Student: The target is the DNA repair protein RadC from Clostridia, or possibly one domain of it: MKKRVMCVHTELVREGSVLYEGKDGNTGITTTEEAAGFAASFFGKQDKELLYVCAVNGELEPVLMELVAKGSKNVCYAEPADIFKSAILANAYGIFCFHNHPGGRAKASKEDIDLTARLEACGVMLGIPLLDHIIISSQGEVYSIKEQDEEKLNETMSRMFDKKKQ

The starting design is an 89-residue minibinder: LRGGEISSFALIPKLRVAMARADVAGDPRALRELDRLRRQARALLRRGRNATVLVEEFNAVLERAFGSFVHDPAELLFIPPEEYRRRRQ

The predicted pose of the binder on its target:
């Protein structure tokens, strides 16, 4: 009995591009403020949550921006595989995740924090770290989960590693 | 692919995973050392600076806390010298 095995390769399909001008001609993203500044133009007036992934190269320059999830309730149910897929294909150094809260403040929910911890662990294992998860409000408010929810992230990460022993 | 530098953005997630391992292992010394390094990396991040200066100490804490296990997931936390040291001319 013989089976046909497909021979394939994988590649990203480019749907368009944007011009990115860095600070003082430097296109690397080195601060939370720079990351939020890059992402801000991708969030217009929206009545839905959008989740974007930005992959960066070894110079921390954005090389892609992908809309991964669009929902009327909560994009925090996006799977790690969907979040990392384009970055893997791009051989990225790391990723940023961005989402908005259309009718609320930029403050992170418990679900946002849980997703962030899970993506941090996945990113370390893949060698493509999650550099930050940033929430942008419709009013331009910026919330870095990595910086503002450190203790909750630490606790959540520990629970993920200790689940079998509880 | 610029060698010789480690981003503060990238080191902080590794520190958090290492801290979780130290906490589960009941190793409060390693946890304190890793948390101090995380705070230093955060300060560097706020200044827009990389965290390369912290890597040797980070690796030393990993070796002391987790040992040298073949096929141990902690190996994914180590930052090889070629990633943060400049080559000699």
């Amino acid at each position: 009995m013989k089976k046909r095995v497909m021979c394939v390769h994988t590649e990203l399909v480019r749907e368009g591009s944007v011009l990115y001008e860095g600070k003082d001609g430097n296109t690397g993203i080195t601060t939370t403020e720079e990351a939020a500044g890059f992402a801000a133009s991708f969030f217009g007036k929206q009545d839905k949550e959008l989740l974007y992934v930005c992959a960066v190269n070894g110079e921390l320059e954005p090389v892609l921006m992908e809309l991964v999830a669009k929902g009327s309730k909560n994009v925090c149910y996006a799977e790690p595989a969907d979040i990392f897929k384009s970055a893997i294909l791009a051989n990225a150094y790391g990723i940023f995740c961005f989402h908005n809260h259309p009718g609320g403040r930029a403050k992170a929910s418990k679900e946002d924090i849980d997703l962030t911890a899970r993506l941090e662990a996945c990113g370390v294992m893949l060698g493509i770290p999650l550099l930050d998860h940033i929430i942008i409000s419709s009013q331009g408010e910026v919330y870095s989960i990595k910086e503002q929810d450190e203790e909750k992230l630490n606790e959540t990460m520990s629970r993920m590693f200790d689940k079998k022993k509880q | 692919l610029r060698g010789g530098e480690i981003s503060s953005f990238a080191l902080i997630p590794k520190l958090r995973v290492a801290m979780a391992r130290a906490d589960v292992a009941g190793d409060p010394r390693a946890l304190r050392e890793l948390d101090r390094l995380r705070r230093q990396a955060r300060a560097l991040l706020r200044r827009g600076r990389n965290a390369t200066v912290l890597v040797e100490e980070f690796n030393a804490v990993l070796e002391r806390a987790f040992g040298s296990f073949v096929h141990d997931p902690a190996e994914l936390l180590f930052i090889p010298p070629e990633e943060y040291r400049r080559r000699r001319q």

How does it sit?

Tutor: All structures and rankings here are computed, and no experiment confirms them. The binder lays its first helix along the target. At one end, binder F9 nestles among target T30, T31, F96 and L131. In the middle, binder R16 forms a salt bridge with target E120. Farther along, binder V17, A20 and V24 meet a hydrophobic patch around target F161. From the second helix, binder R38 and R42 pair with target E150.

Student: What does F9->L/I12->E/R16->K/L45->F do?

Tutor: It ranks far worse than the start, and no reliable pose emerges. Binder F9 loses its ring, I12 becomes an acid where it rested against target K146, and the peripheral L45 grows. Lysine keeps the charge of R16 but may be unable to reach both target E120 and N154. Any of these substitutions could be responsible.

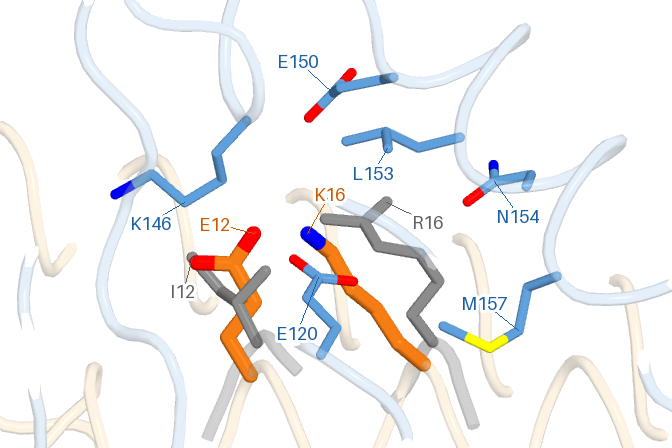
R16->K and I12->E are laid onto the earlier pose near target E120, K146, E150 and N154, with old side chains gray, new ones orange and target residues blue. Only one of the repeated predictions is pictured each time, with dashes for its possible hydrogen bonds; the text follows the consensus of the predictions, so the two can differ.

Student: How about R21->L, in the first helix?

Tutor: This variant ranks better and becomes the incumbent. The binder's arginine only grazes target F161, whereas leucine packs against it. A nonpolar side chain probably suits that aromatic ring better than a long, charged one.

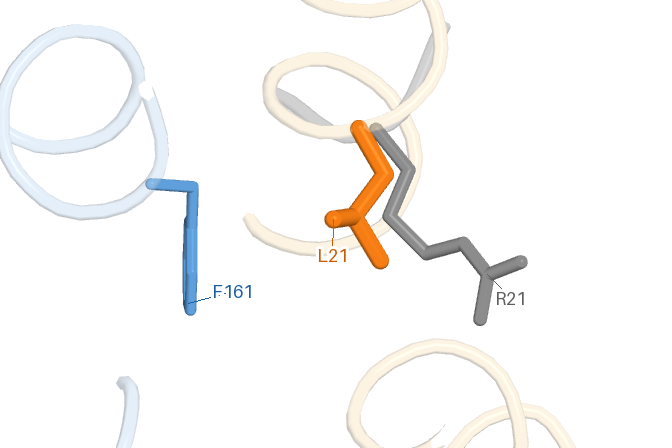
R21->L is shown beside target F161.

Student: And L21->A at the same position?

Tutor: It ranks far worse, so leucine stays. The variant has no dependable pose to inspect. Alanine is presumably too short to reach target F161 as leucine does, though that contact alone hardly explains so large a drop.

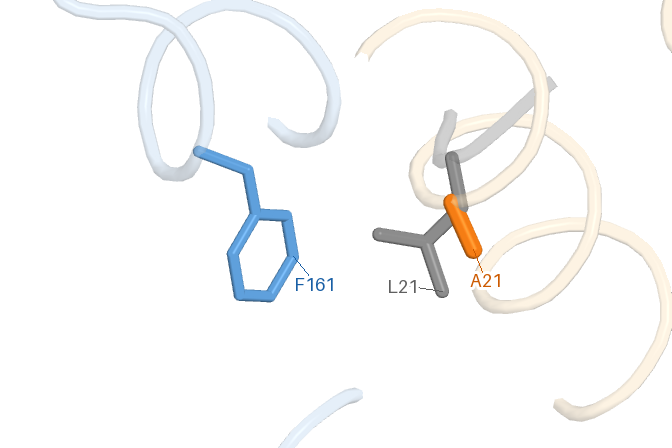
L21->A is shown with target F161.

Student: What happens with E5->A/A10->N/V24->A/L45->M?

Tutor: The result is worse than the incumbent. Binder A10 rests on target Y93, while asparagine merely brushes P129. Shortening binder V24 keeps target F161 but gives up D162. Positions 5 and 45 have little contact either way. The pose also shifts, and binder F9 leaves target T30 and T31. Looser packing along the helix is a plausible cause, but no single substitution can be blamed.

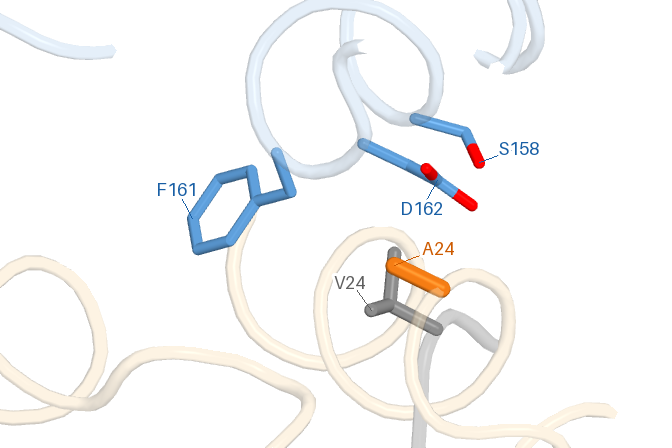
V24->A is shown near target S158, F161 and D162.

Student: What about P13->S?

Tutor: Serine ranks better and is carried forward. The binder's proline simply leans on target E120. Serine keeps that contact and adds hydrogen bonds to target E120, K146 and the backbone of L130. Nearby, binder R16 gains a salt bridge to target E150. A small hydroxyl seems well matched to this polar spot, and removing a proline may also ease the helix.

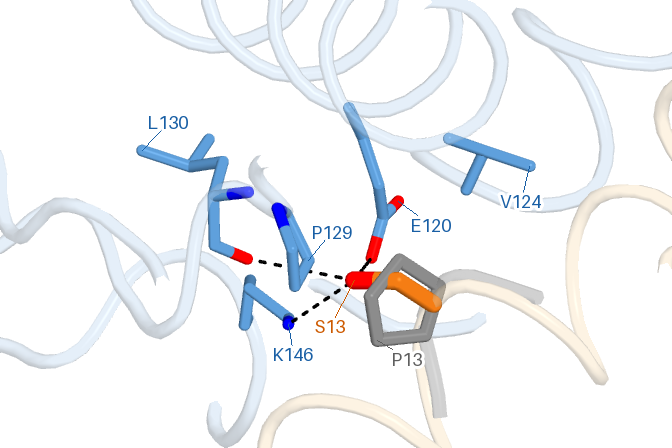
P13->S is shown among target E120, V124, P129, L130 and K146.

Student: How does R16->I fare?

Tutor: It ranks far worse, with no trustworthy pose. In the incumbent, binder R16 bridges target E120 and E150, hydrogen bonds to N154, and packs against L153 and M157. Isoleucine offers a hydrophobic surface but lacks the reach, charge and hydrogen bond donors. Since this substitution comes alone, it suggests that the arginine is an anchor.

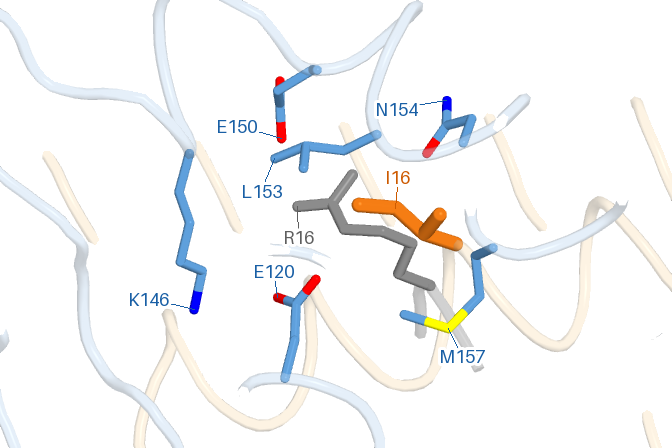
R16->I is laid onto the earlier pose among target E120, E150, L153, N154 and M157.

Student: And L1->V/A74->E?

Tutor: That pair ranks worse. Binder L1 packs on target L60 and Y93 and makes backbone hydrogen bonds with G58 and E59, while valine only skims E59. Binder position 74 has no lasting contact as either residue. The loosened terminus may be the cost, although the new acid could act indirectly.

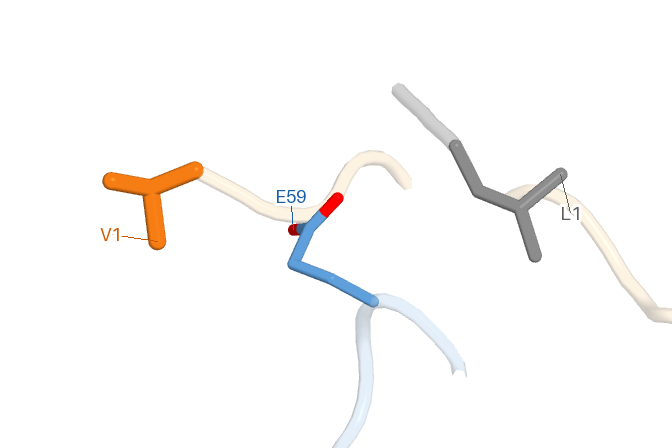
L1->V is shown near target E59, with the old binder laid onto the new pose.

Student: What comes of I6->V/K14->Y?

Tutor: It ranks better, and both substitutions enter the incumbent. Binder position 6 stays at the fringe of target Y93. At 14, lysine hardly meets target V124, but tyrosine packs against it. A broad ring covering a hydrophobic side chain is the likelier source of the gain, though it is not isolated. Binder L1 loses its hold on target G58, E59 and L60 here, so those contacts appear dispensable.

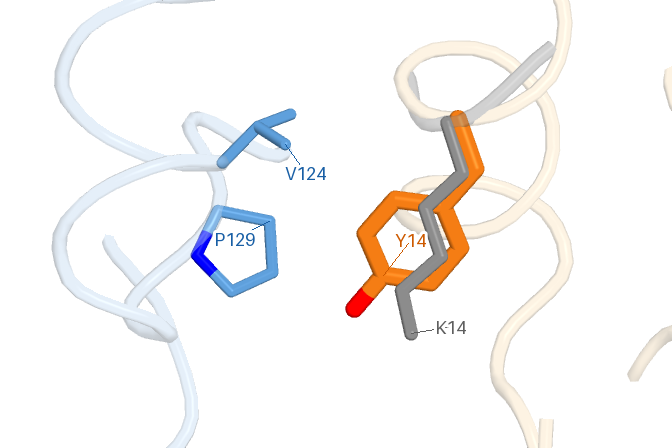
K14->Y is shown beside target V124 and P129.

Student: What is the effect of F9->L/L21->F?

Tutor: The variant ranks worse and is set aside. Leucine at binder position 9 still reaches target F96 and L131 but loses T30, T31 and D132. At 21, phenylalanine packs on target F161 just as leucine does. An underfilled pocket around position 9 is the more visible explanation, but the larger ring at 21 may contribute.

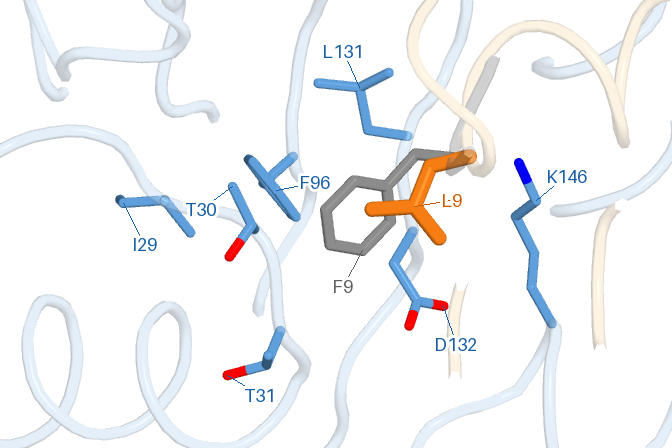
F9->L is shown among target T30, T31, F96, L131 and D132.

Student: How about L45->Q/F78->L?

Tutor: This one ranks better and takes over as incumbent. Glutamine at binder position 45 lightly touches target T32 and E147 as well as T30 and T31, a polar edge that could suit an amide. Position 78 packs on target M125 before and after, and neighboring binder L77 picks up target A121. These modest changes do not clearly account for the gain.

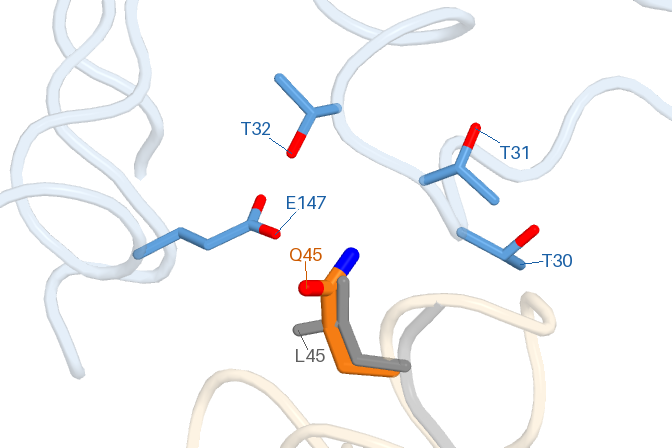
L45->Q is shown near target T30, T31, T32 and E147.

Student: And D27->N, in a binder loop?

Tutor: Asparagine ranks worse, so aspartate remains. Neither has a stable contact with the target. Elsewhere, binder V24 loses target S158 and binder L77 loses A121. The charge might help hold the loop in shape, but the contacts leave the cause open.

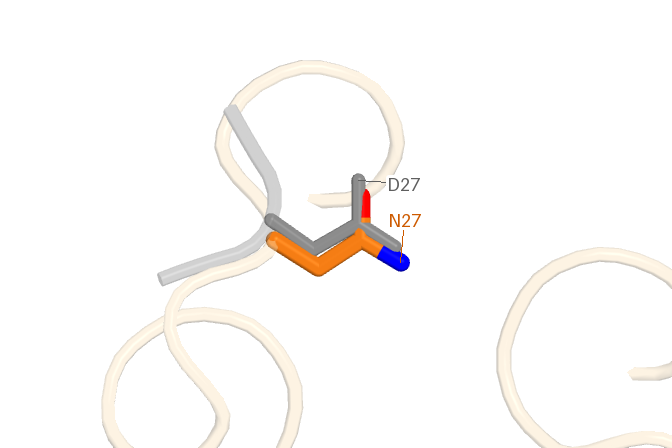
D27->N is shown with no target residue close enough to be drawn.

Student: What does Q45->L/V53->I/H71->F/L78->F give?

Tutor: It ranks better and is the new incumbent. Binder positions 45 and 78 return to their starting residues, with L45 just brushing target T30 and T31, and F78 now packing on V124 instead of M125. Binder L1 regains target G58 and L60. Positions 53 and 71 make no steady target contact, yet they alone separate this design from the earlier incumbent with L45 and F78. Together they appear to help, perhaps by firming up the binder's own fold.

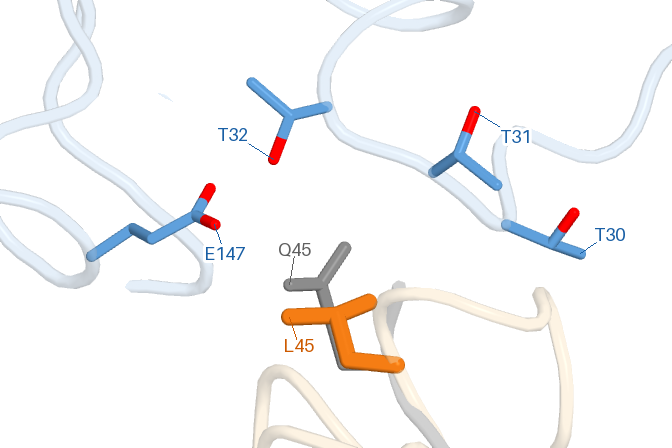
Q45->L is shown near target T30, T31, T32 and E147.

Student: What about E75->D/L77->I?

Tutor: The ranking is essentially unchanged, and the incumbent stays. Either acid at binder position 75 only grazes target G127, and isoleucine at 77 sits more loosely against that glycine than leucine does. This edge seems to tolerate conservative substitutions.

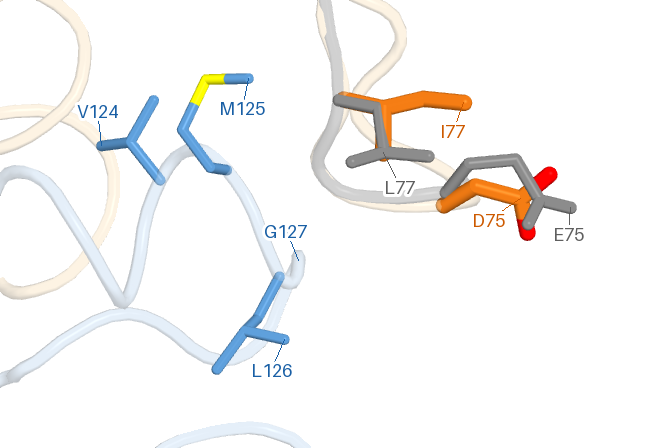
L77->I and E75->D are shown near target V124, M125, L126 and G127.

Student: And V6->I/S13->A/I53->V/F71->H?

Tutor: That variant ranks far worse. Alanine at binder position 13 still touches target E120 but loses the hydrogen bonds to E120, K146 and L130. Binder R16 also ends up close to the like-charged target K146. The other substitutions restore starting residues with little or no target contact. The missing hydroxyl fits the earlier gain from serine, but undoing I53 and F71 probably costs something too.

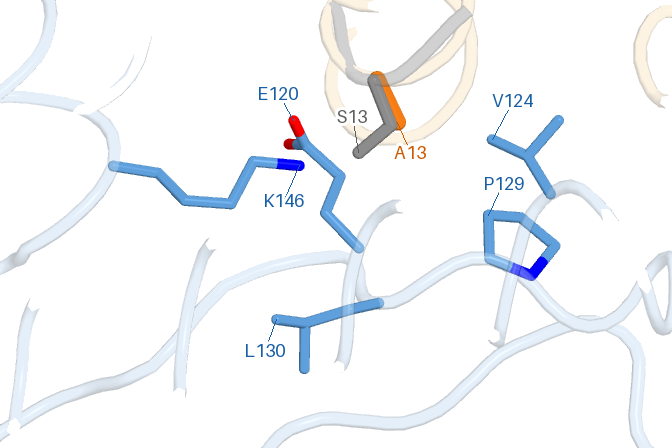
S13->A is shown among target E120, V124, P129, L130 and K146.

Student: How does D23->S/R38->G do?

Tutor: It ranks worse than the incumbent. Binder D23 hydrogen bonds to target S158, which serine scarcely reaches. Glycine at 38 removes a salt bridge with target E150 and may weaken the binder's second helix. Either loss could matter.

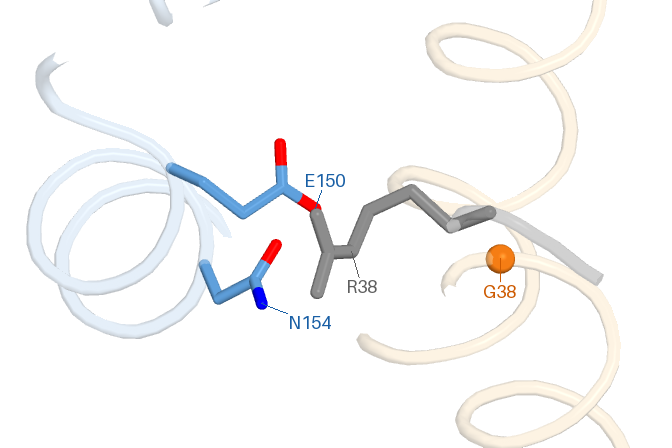
R38->G is shown near target E150 and N154.

Student: Which design comes out best overall?

Tutor: The one carrying I6->V/P13->S/K14->Y/R21->L/V53->I/H71->F. It ranks far better than the start and has a confidently predicted interface: LRGGEVSSFALISYLRVAMALADVAGDPRALRELDRLRRQARALLRRGRNATILVEEFNAVLERAFGSFVFDPAELLFIPPEEYRRRRQ

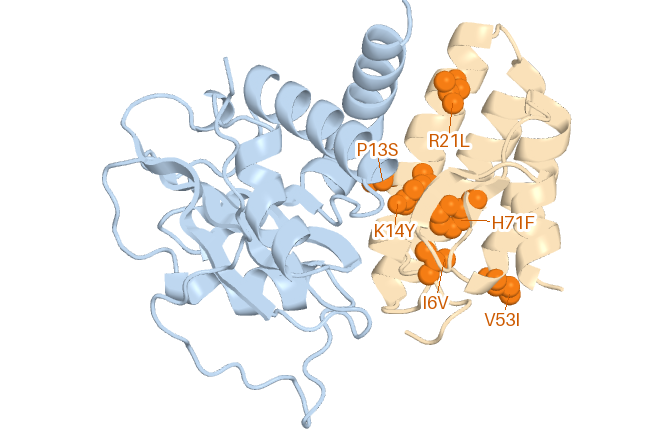
The final complex is shown with the target pale blue, the binder pale orange and side chains that differ from the start as orange spheres.

Student: So what does this target want from a binder?

Tutor: The predictions favor a helix with a polar center and hydrophobic flanks. In the center, they favor arginine at binder position 16, reaching target E120, E150 and N154, and serine at 13, bonding to E120, K146 and L130. On one flank, phenylalanine at 9 fills the pocket by target F96 and L131. On the other, binder V17, A20 and V24 cover target F161, with leucine preferred nearby at 21, while binder Y14 covers target V124.

Around that core, the best model keeps binder R38, R42 and R46 facing target E150 and E147, and binder D23 bonded to target S158. Away from the interface, it favors I53 and F71 as a pair, and aspartate at 27. The predictions argue most clearly against trading R16 for a short hydrophobic residue or shrinking 21 to alanine. Less certainly, because the evidence comes from combined substitutions, they discourage trimming F9 or V24, removing the hydroxyl at 13, and giving up R38 or D23.